Researcher: How does a small protein hold on to a site built from short strands and loops, where greasy side chains sit among histidines, lysines and exposed backbone? The site is on the small subunit of NAD(P)H nitrite reductase from Pseudomonadota.

The target sequence is: MSTETITWAPVCALEDIPHLGSRVVRSDTGDIAIFRNDEQVFAVHDKCPHKGGPLSQGIVHGNTVTCPLHSWKIQLDSGDAIAPDVGCTRSFEVKVENGQVLLKA

The starting minibinder, 92 residues long, is: QPSYRTVIIKKKNFKMSVIYDEDDDTPLYAELVINANKSKEEIVEELAEQFSPEYAESIKAYFSNRLKKEDGKWYIGGFFGFLVNRLIKFFQ

Predicted starting complex, target first:
Amino acid sequence: MSTETITWAPVCALEDIPHLGSRVVRSDTGDIAIFRNDEQVFAVHDKCPHKGGPLSQGIVHGNTVTCPLHSWKIQLDSGDAIAPDVGCTRSFEVKVENGQVLLKA
Amino acid sequence: QPSYRTVIIKKKNFKMSVIYDEDDDTPLYAELVINANKSKEEIVEELAEQFSPEYAESIKAYFSNRLKKEDGKWYIGGFFGFLVNRLIKFFQ
């Protein structure tokens, strides 16, 4: 079993992400959407499991985002679609330290 | 092959262009221009009134974060097709 190097990469200040808004981070494996609700942040692949809608452009409400294409609701902490819809998008570890958003790649 | 339709909706105080998925008539992408002598805050509050109180904060945030003022008009573009019909009704 290989040991991965766990690296927390700085993304931006928390204040750079509007309340109930998002910021997109590019990565080698696809765009990552970072969402903010008050002092909490969440990170998921910026791709709805339904037909690939850009979740970063959806409506954030509580712990979910509503995809802008067909209104699937995706749980921000897990990336799972809410029943009766089925599927998931990848979630990522993200945290706020000293006012800075850090993403675990 | 994917097919798209573009529809332009014009009313006294707004213009919206909408791209629909031709196969299922889902509105996908839209651009909205609002020609009104109102502040961003006034527009956002009026839009939020069109939704249930539970979603008012989320709707206000959505539009506040995306509305841009240019040449005395308010603009928003993007994948917000799921709101198209409500926007049409709101602006008459």

Modeller: It has to cover nonpolar patches while leaving the polar groups with partners. All the structures and binding effects here come from computational prediction, and none is measured. Each design makes one replacement in the parent sequence, the best so far, and is compared with it.

Researcher: What does aspartate 24 to leucine do, in a binder loop?

Modeller: Predicted binding is about the same, so the parent sequence stays. Asp24 only grazes the target's Lys51 and His70, while leucine rests against His70. That small nonpolar gain may be offset by losing a negative charge near the lysine.

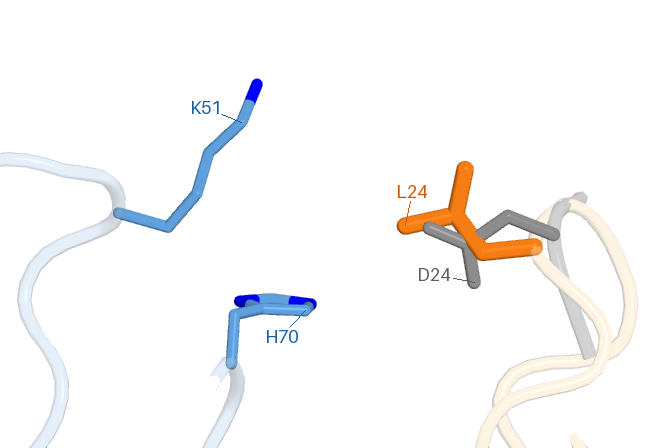
Aspartate 24 to leucine near the target's Lys51 and His70, with the old side chain gray, the new one orange and target residues blue. The close-ups each come from a single predicted structure, whose polar contacts are dashed; the description keeps to bonds found in a majority of the models.

Researcher: And leucine 83 to tyrosine, in the binder's third helix?

Modeller: The calculation disfavors it. Both side chains lie against the target's Ile59, so the contacts offer no clear explanation. A rigid ring with a hydroxyl may suit that aliphatic surface less well.

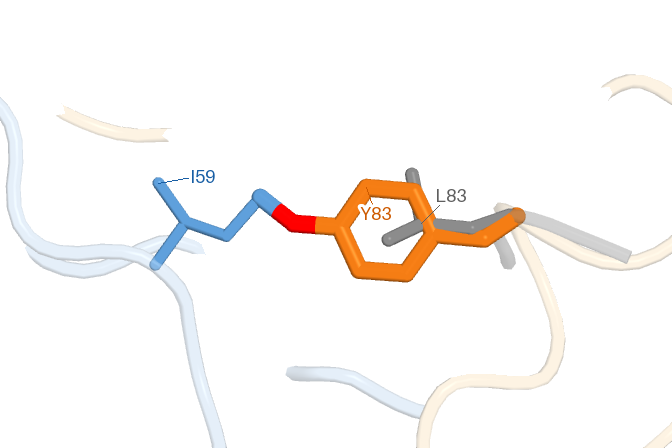
Leucine 83 to tyrosine beside the target's Ile59.

Researcher: What about tyrosine 55 to glutamate, in the second helix?

Modeller: That design is predicted to bind worse. Tyr55 leans on the target's His61 and hydrogen-bonds to its Lys73. Glutamate could in principle pair with the lysine, but it makes no stable contact, and the binder's Phe82 also loses the target's Thr66. Charge seems a poor substitute for the ring and its reach.

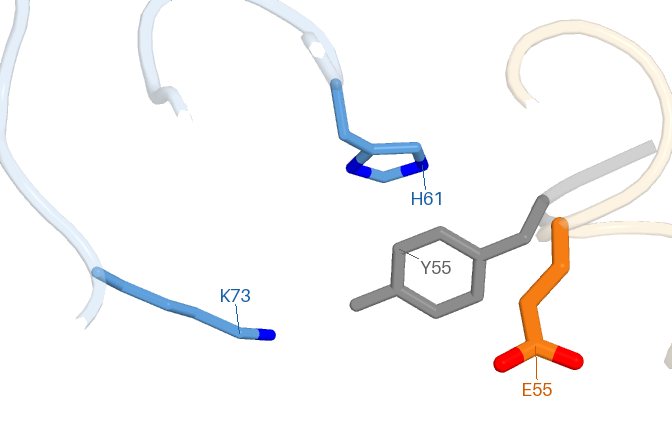
Tyrosine 55 to glutamate, with the target's His61 and Lys73.

Researcher: How does the binder's isoleucine 59 to methionine fare, in the same helix?

Modeller: The calculation sees no real difference, and it is not kept. Methionine settles against the target's own Ile59, which the isoleucine hardly reaches. Meanwhile the binder's Tyr62 loses its hydrogen bond to the backbone of target Gln57, so gain and loss may cancel.

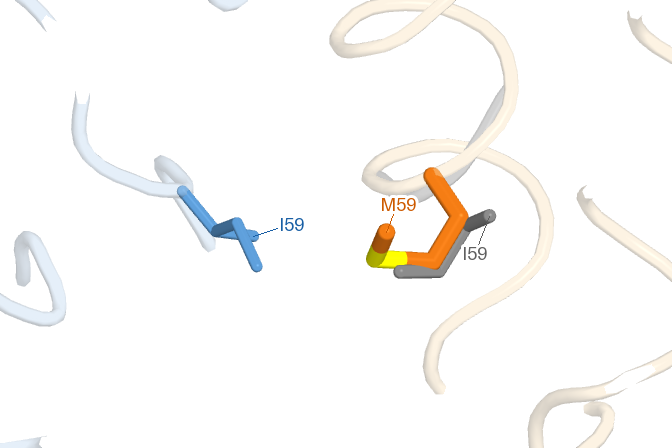
The binder's isoleucine 59 to methionine, opposite the target's Ile59.

Researcher: What happens with phenylalanine 79 to tryptophan, in the loop before the third helix?

Modeller: Predicted binding gets worse. Either ring touches the target's Pro54, Gln57, Pro68 and Leu69, and the backbone hydrogen bond to Gln57 survives. However, the binder's Ser58 loses its hydrogen bond to target His61. The extra bulk finds no new partner and may shift how the binder sits.

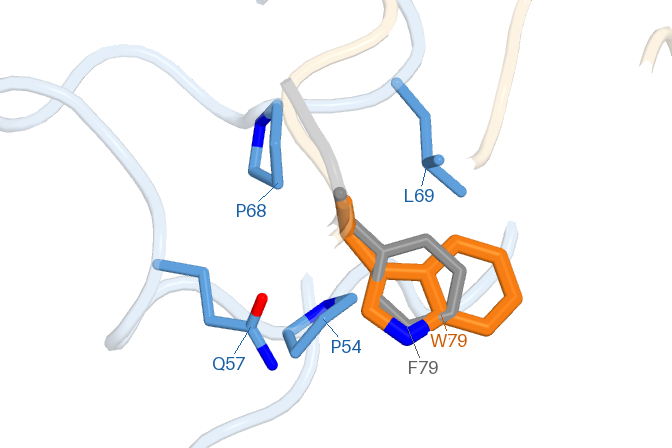
Phenylalanine 79 to tryptophan among the target's Pro54, Gln57, Pro68 and Leu69.

Researcher: And asparagine 65 to methionine, in the second helix?

Modeller: It is disfavored by the calculation. Asn65 rests on the target's Pro18, and methionine extends that contact to Gly21. Next door, though, the binder's Arg66 loses its hydrogen bond to the backbone of target Ser56. The long, flexible side chain may disturb more than it adds.

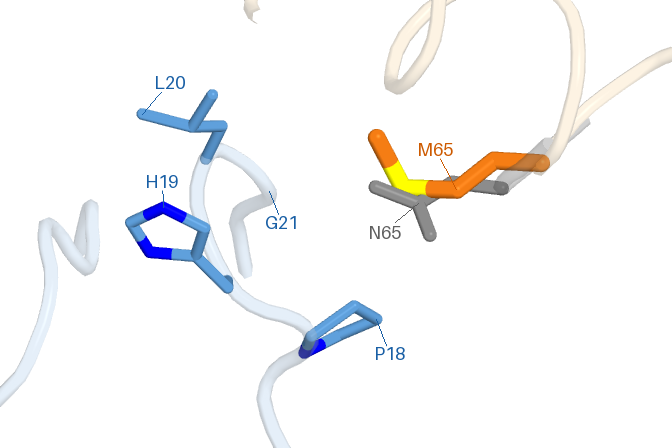
Asparagine 65 to methionine beside the target's Pro18, His19, Leu20 and Gly21.

Researcher: What does tyrosine 55 to histidine give?

Modeller: This design is predicted to bind worse than the parent sequence. Histidine only brushes the target's His61 and makes no bond to Lys73, and the binder's Ser58 loses its hydrogen bond to His61. The smaller ring is probably too short to do both of tyrosine's jobs.

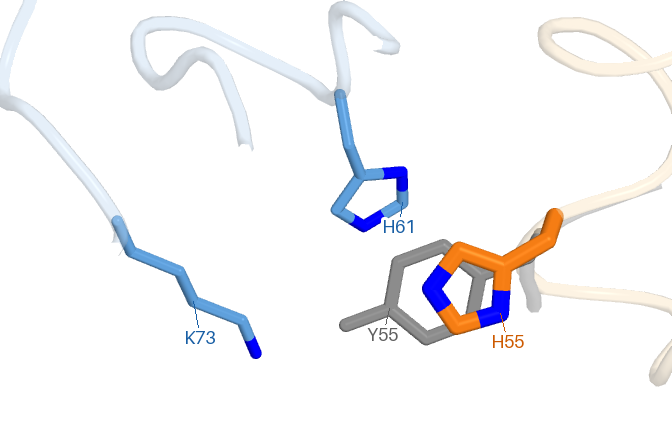
Tyrosine 55 to histidine, with the target's His61 and Lys73.

Researcher: And tyrosine 55 to valine?

Modeller: The calculation strongly disfavors it, and the binder can no longer be placed with confidence. Valine has neither a ring for the target's His61 nor a hydroxyl for Lys73. Together, the three replacements suggest that this position needs tyrosine's combination of length, flat surface and polar tip.

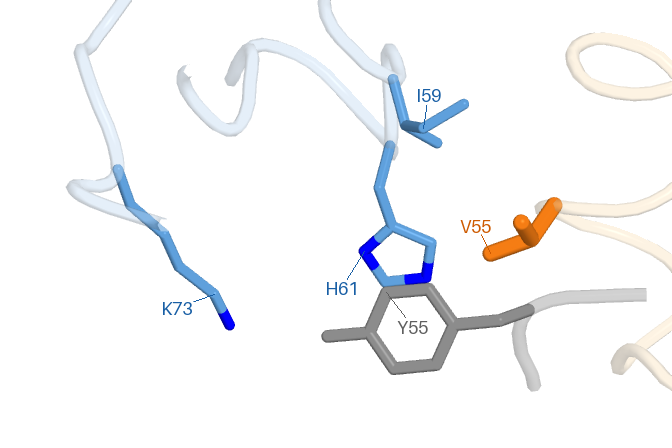
Tyrosine 55 to valine near the target's Ile59, His61 and Lys73.

Researcher: How about alanine 61 to lysine, in the second helix?

Modeller: It is predicted to bind far worse, with no reliable arrangement of the complex. Ala61 sits against the target's Leu20. I infer that this close, nonpolar contact leaves little room for a long, charged side chain.

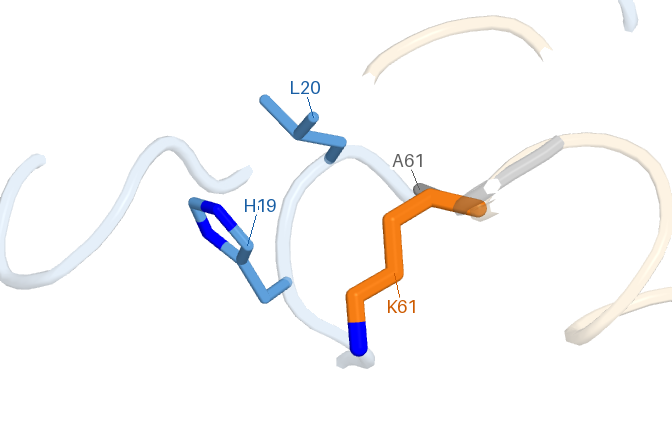
Alanine 61 to lysine near the target's His19 and Leu20.

Researcher: What does threonine 26 to histidine do, in a binder loop?

Modeller: The calculation favors it, and it joins the parent sequence. Thr26 touches only the target's His70. Histidine keeps that contact, adds one with Leu69 and hydrogen-bonds to the Leu69 backbone. A polar ring plausibly suits this loop because it can both cover surface and satisfy an exposed backbone group.

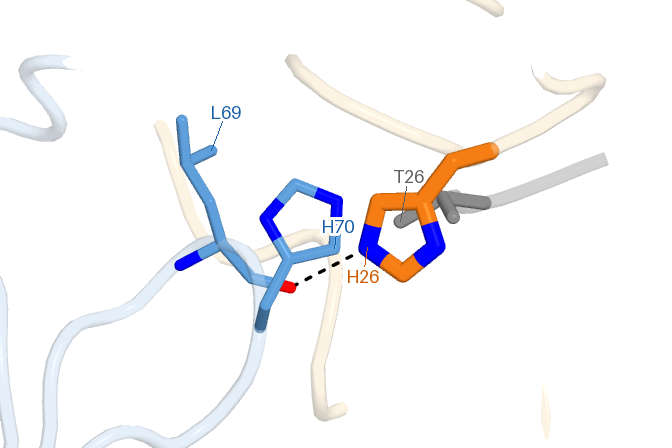
Threonine 26 to histidine beside the target's Leu69 and His70.

Researcher: And tyrosine 62 to aspartate, in the second helix?

Modeller: Predicted binding is much worse, and the binder's position becomes uncertain. Tyr62 lies across the target's Gly58 and Ile59 and hydrogen-bonds to the Gln57 backbone. Glycine, lacking a side chain, lets a ring come close. Aspartate probably cannot span that stretch, and it brings a charge to a largely nonpolar patch.

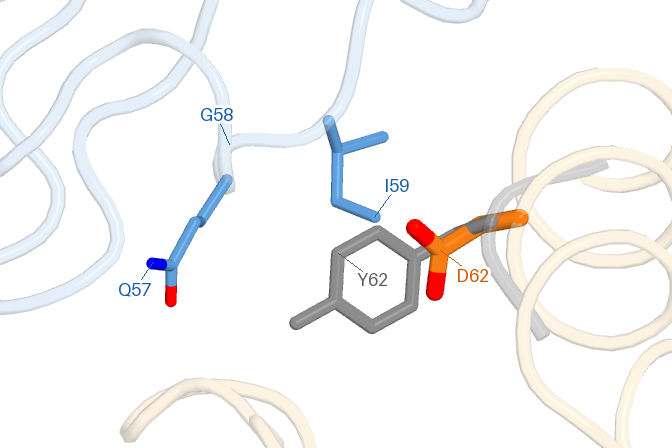
Tyrosine 62 to aspartate, with the target's Gln57, Gly58 and Ile59.

Researcher: What about asparagine 65 to isoleucine?

Modeller: This one is predicted to bind better and is carried forward alongside His26. Both residues touch the target's Pro18, so the gain comes with no new partner. Isoleucine may simply match proline's nonpolar ring better than an amide does. Given the methionine result, compact shape seems to matter as well as hydrophobicity.

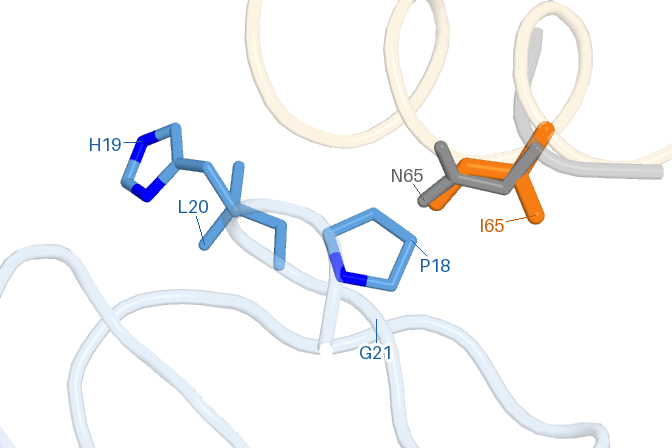
Asparagine 65 to isoleucine beside the target's Pro18, His19, Leu20 and Gly21.

Researcher: How does glutamate 57 to tyrosine fare, in the same helix?

Modeller: The replacement is disfavored by the calculation. Tyrosine keeps glutamate's hydrogen bond to the target's His19 and its contact with Leu20, and also leans on His19. Those contacts do not account for the decline, though a carboxylate may be the better partner for this histidine.

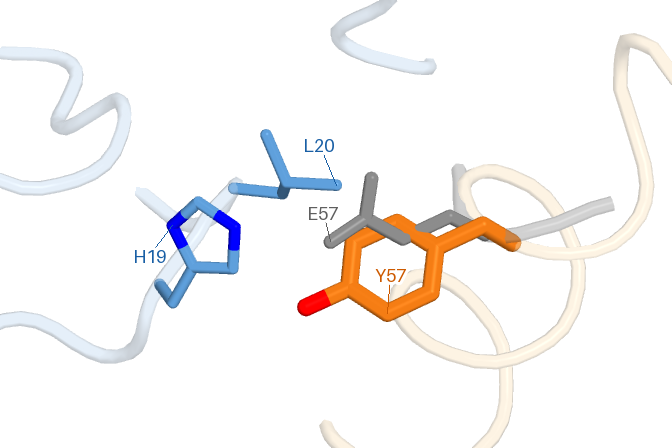
Glutamate 57 to tyrosine beside the target's His19 and Leu20.

Researcher: And phenylalanine 82 to serine, in the third helix?

Modeller: It is predicted to bind worse. In the current parent sequence, Phe82 nestles among the target's Ile59, Thr66, Cys67, Pro68 and Ser71, with a backbone-to-backbone hydrogen bond to Pro68. Serine keeps that bond and adds another to the Pro68 backbone, but this apparently cannot repay the loss of the ring's packing.

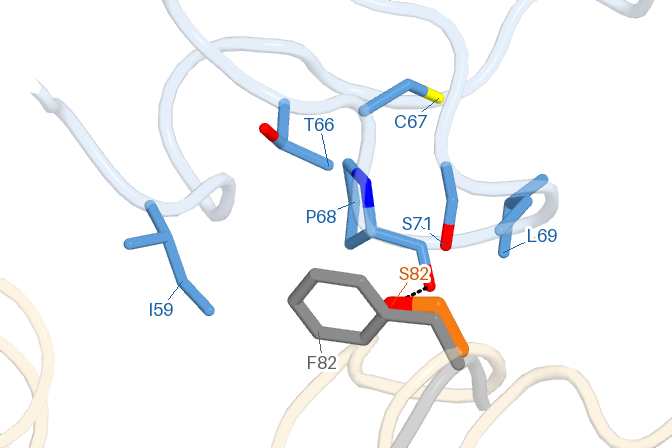
Phenylalanine 82 to serine among the target's Ile59, Thr66, Cys67, Pro68, Leu69 and Ser71.

Researcher: What happens with its neighbour, glycine 81 to leucine?

Modeller: The calculation disfavors that design. The backbone hydrogen bond to the target's Pro68 remains, and the new side chain reaches Leu69. But the binder's Leu28 loses Leu69, and Phe82 loses the target's Thr66 and Cys67. The leucine seems to make room for itself at the expense of existing contacts.

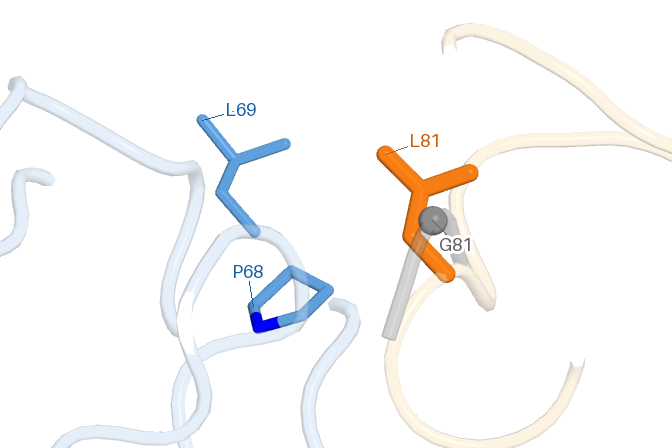
Glycine 81 to leucine beside the target's Pro68 and Leu69.

Researcher: What about phenylalanine 82 to tryptophan?

Modeller: That is predicted to bind far worse. Tryptophan still touches the target's Ile59, Thr66, Pro68 and Ser71, but loses Cys67 and the backbone hydrogen bond to Pro68. The larger ring probably holds the binder's backbone away from the target loop.

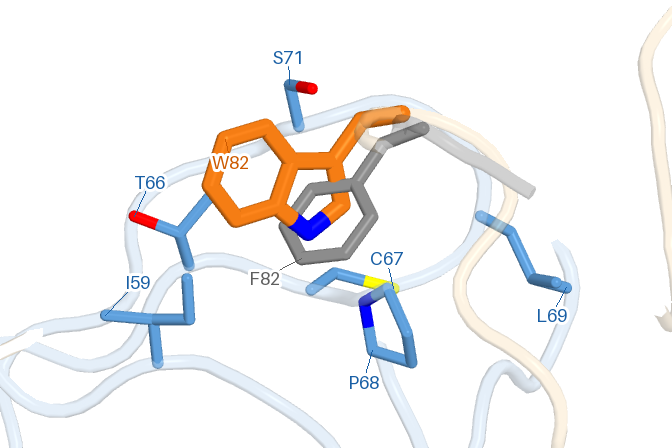
Phenylalanine 82 to tryptophan among the target's Ile59, Thr66, Cys67, Pro68, Leu69 and Ser71.

Researcher: And phenylalanine 79 to alanine?

Modeller: It is favored by the calculation and enters the parent sequence. In the preceding parent, Phe79 touches the target's Pro54, Gln57 and Leu69. Alanine trades Leu69 for Pro68 and keeps the backbone hydrogen bond to Gln57, while the binder's Phe82 loses target Ser71. The contacts alone do not explain the gain. Since tryptophan is disfavored here, a small residue may let the loop sit more comfortably.

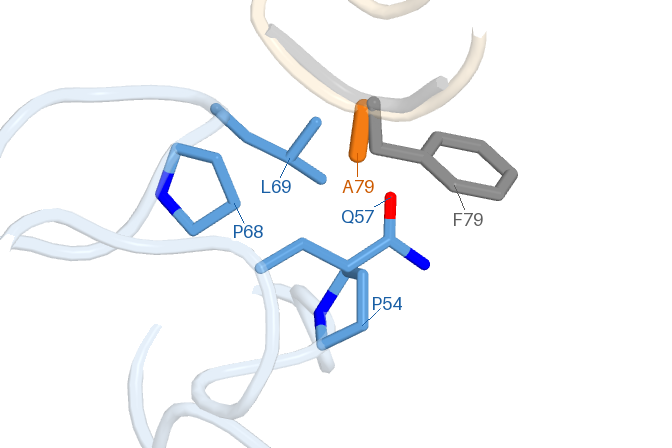
Phenylalanine 79 to alanine among the target's Pro54, Gln57, Pro68 and Leu69.

Researcher: With Ala79 in place, what does phenylalanine 82 to serine do?

Modeller: Now it is predicted to bind far worse. Serine retains only the backbone hydrogen bond to the target's Pro68, giving up the packing on Ile59, Thr66, Cys67 and Pro68. The binder's Leu83 picks up target Ile59, with no sign of rescue. With the ring at position 79 gone, the interface may depend more heavily on Phe82.

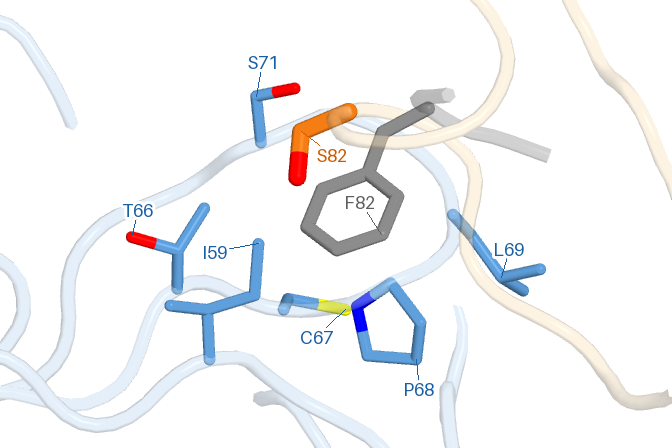
Phenylalanine 82 to serine in the Ala79 parent sequence, with the target's Ile59, Thr66, Cys67, Pro68, Leu69 and Ser71.

Researcher: Which design is best overall?

Modeller: The one combining threonine 26 to histidine, asparagine 65 to isoleucine and phenylalanine 79 to alanine. It is predicted to bind far better than the starting design, with a confidently modelled interface.

Its sequence is: QPSYRTVIIKKKNFKMSVIYDEDDDHPLYAELVINANKSKEEIVEELAEQFSPEYAESIKAYFSIRLKKEDGKWYIGGAFGFLVNRLIKFFQ

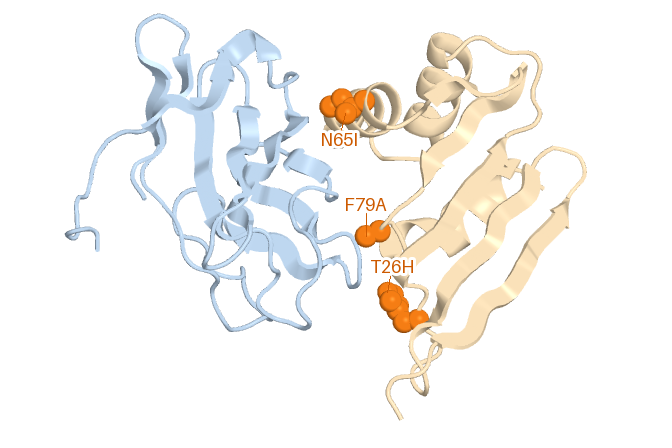
The whole final complex, with the target pale blue, the binder pale orange and side chains that differ from the start as orange spheres.

Researcher: So what does this target want from a binder?

Modeller: The predictions favor three well-fitted aromatic residues on the binder. Tyr55 spans the target's His61 and Lys73, Tyr62 covers its Gly58 and Ile59, and Phe82 sits among its Ile59, Thr66, Cys67 and Pro68. Around these, they favor small residues at binder positions 61, 79 and 81, and a compact nonpolar one at 65, facing target Pro18.

Polar contacts complete the modelled interface. The binder's His26 bonds to the backbone of target Leu69, Glu57 to His19, and Ser58 to His61 and the Val60 backbone, while Asp24 forms a salt bridge with Lys51. The binder's own backbone bonds to target Gln57 and Pro68.

The calculation argues against shrinking the three aromatics, putting lysine at 61 or aspartate at 62, and adding bulk at 79, 81, 82 or 83. An extra contact is no reason in itself to keep a replacement, especially when it costs one elsewhere.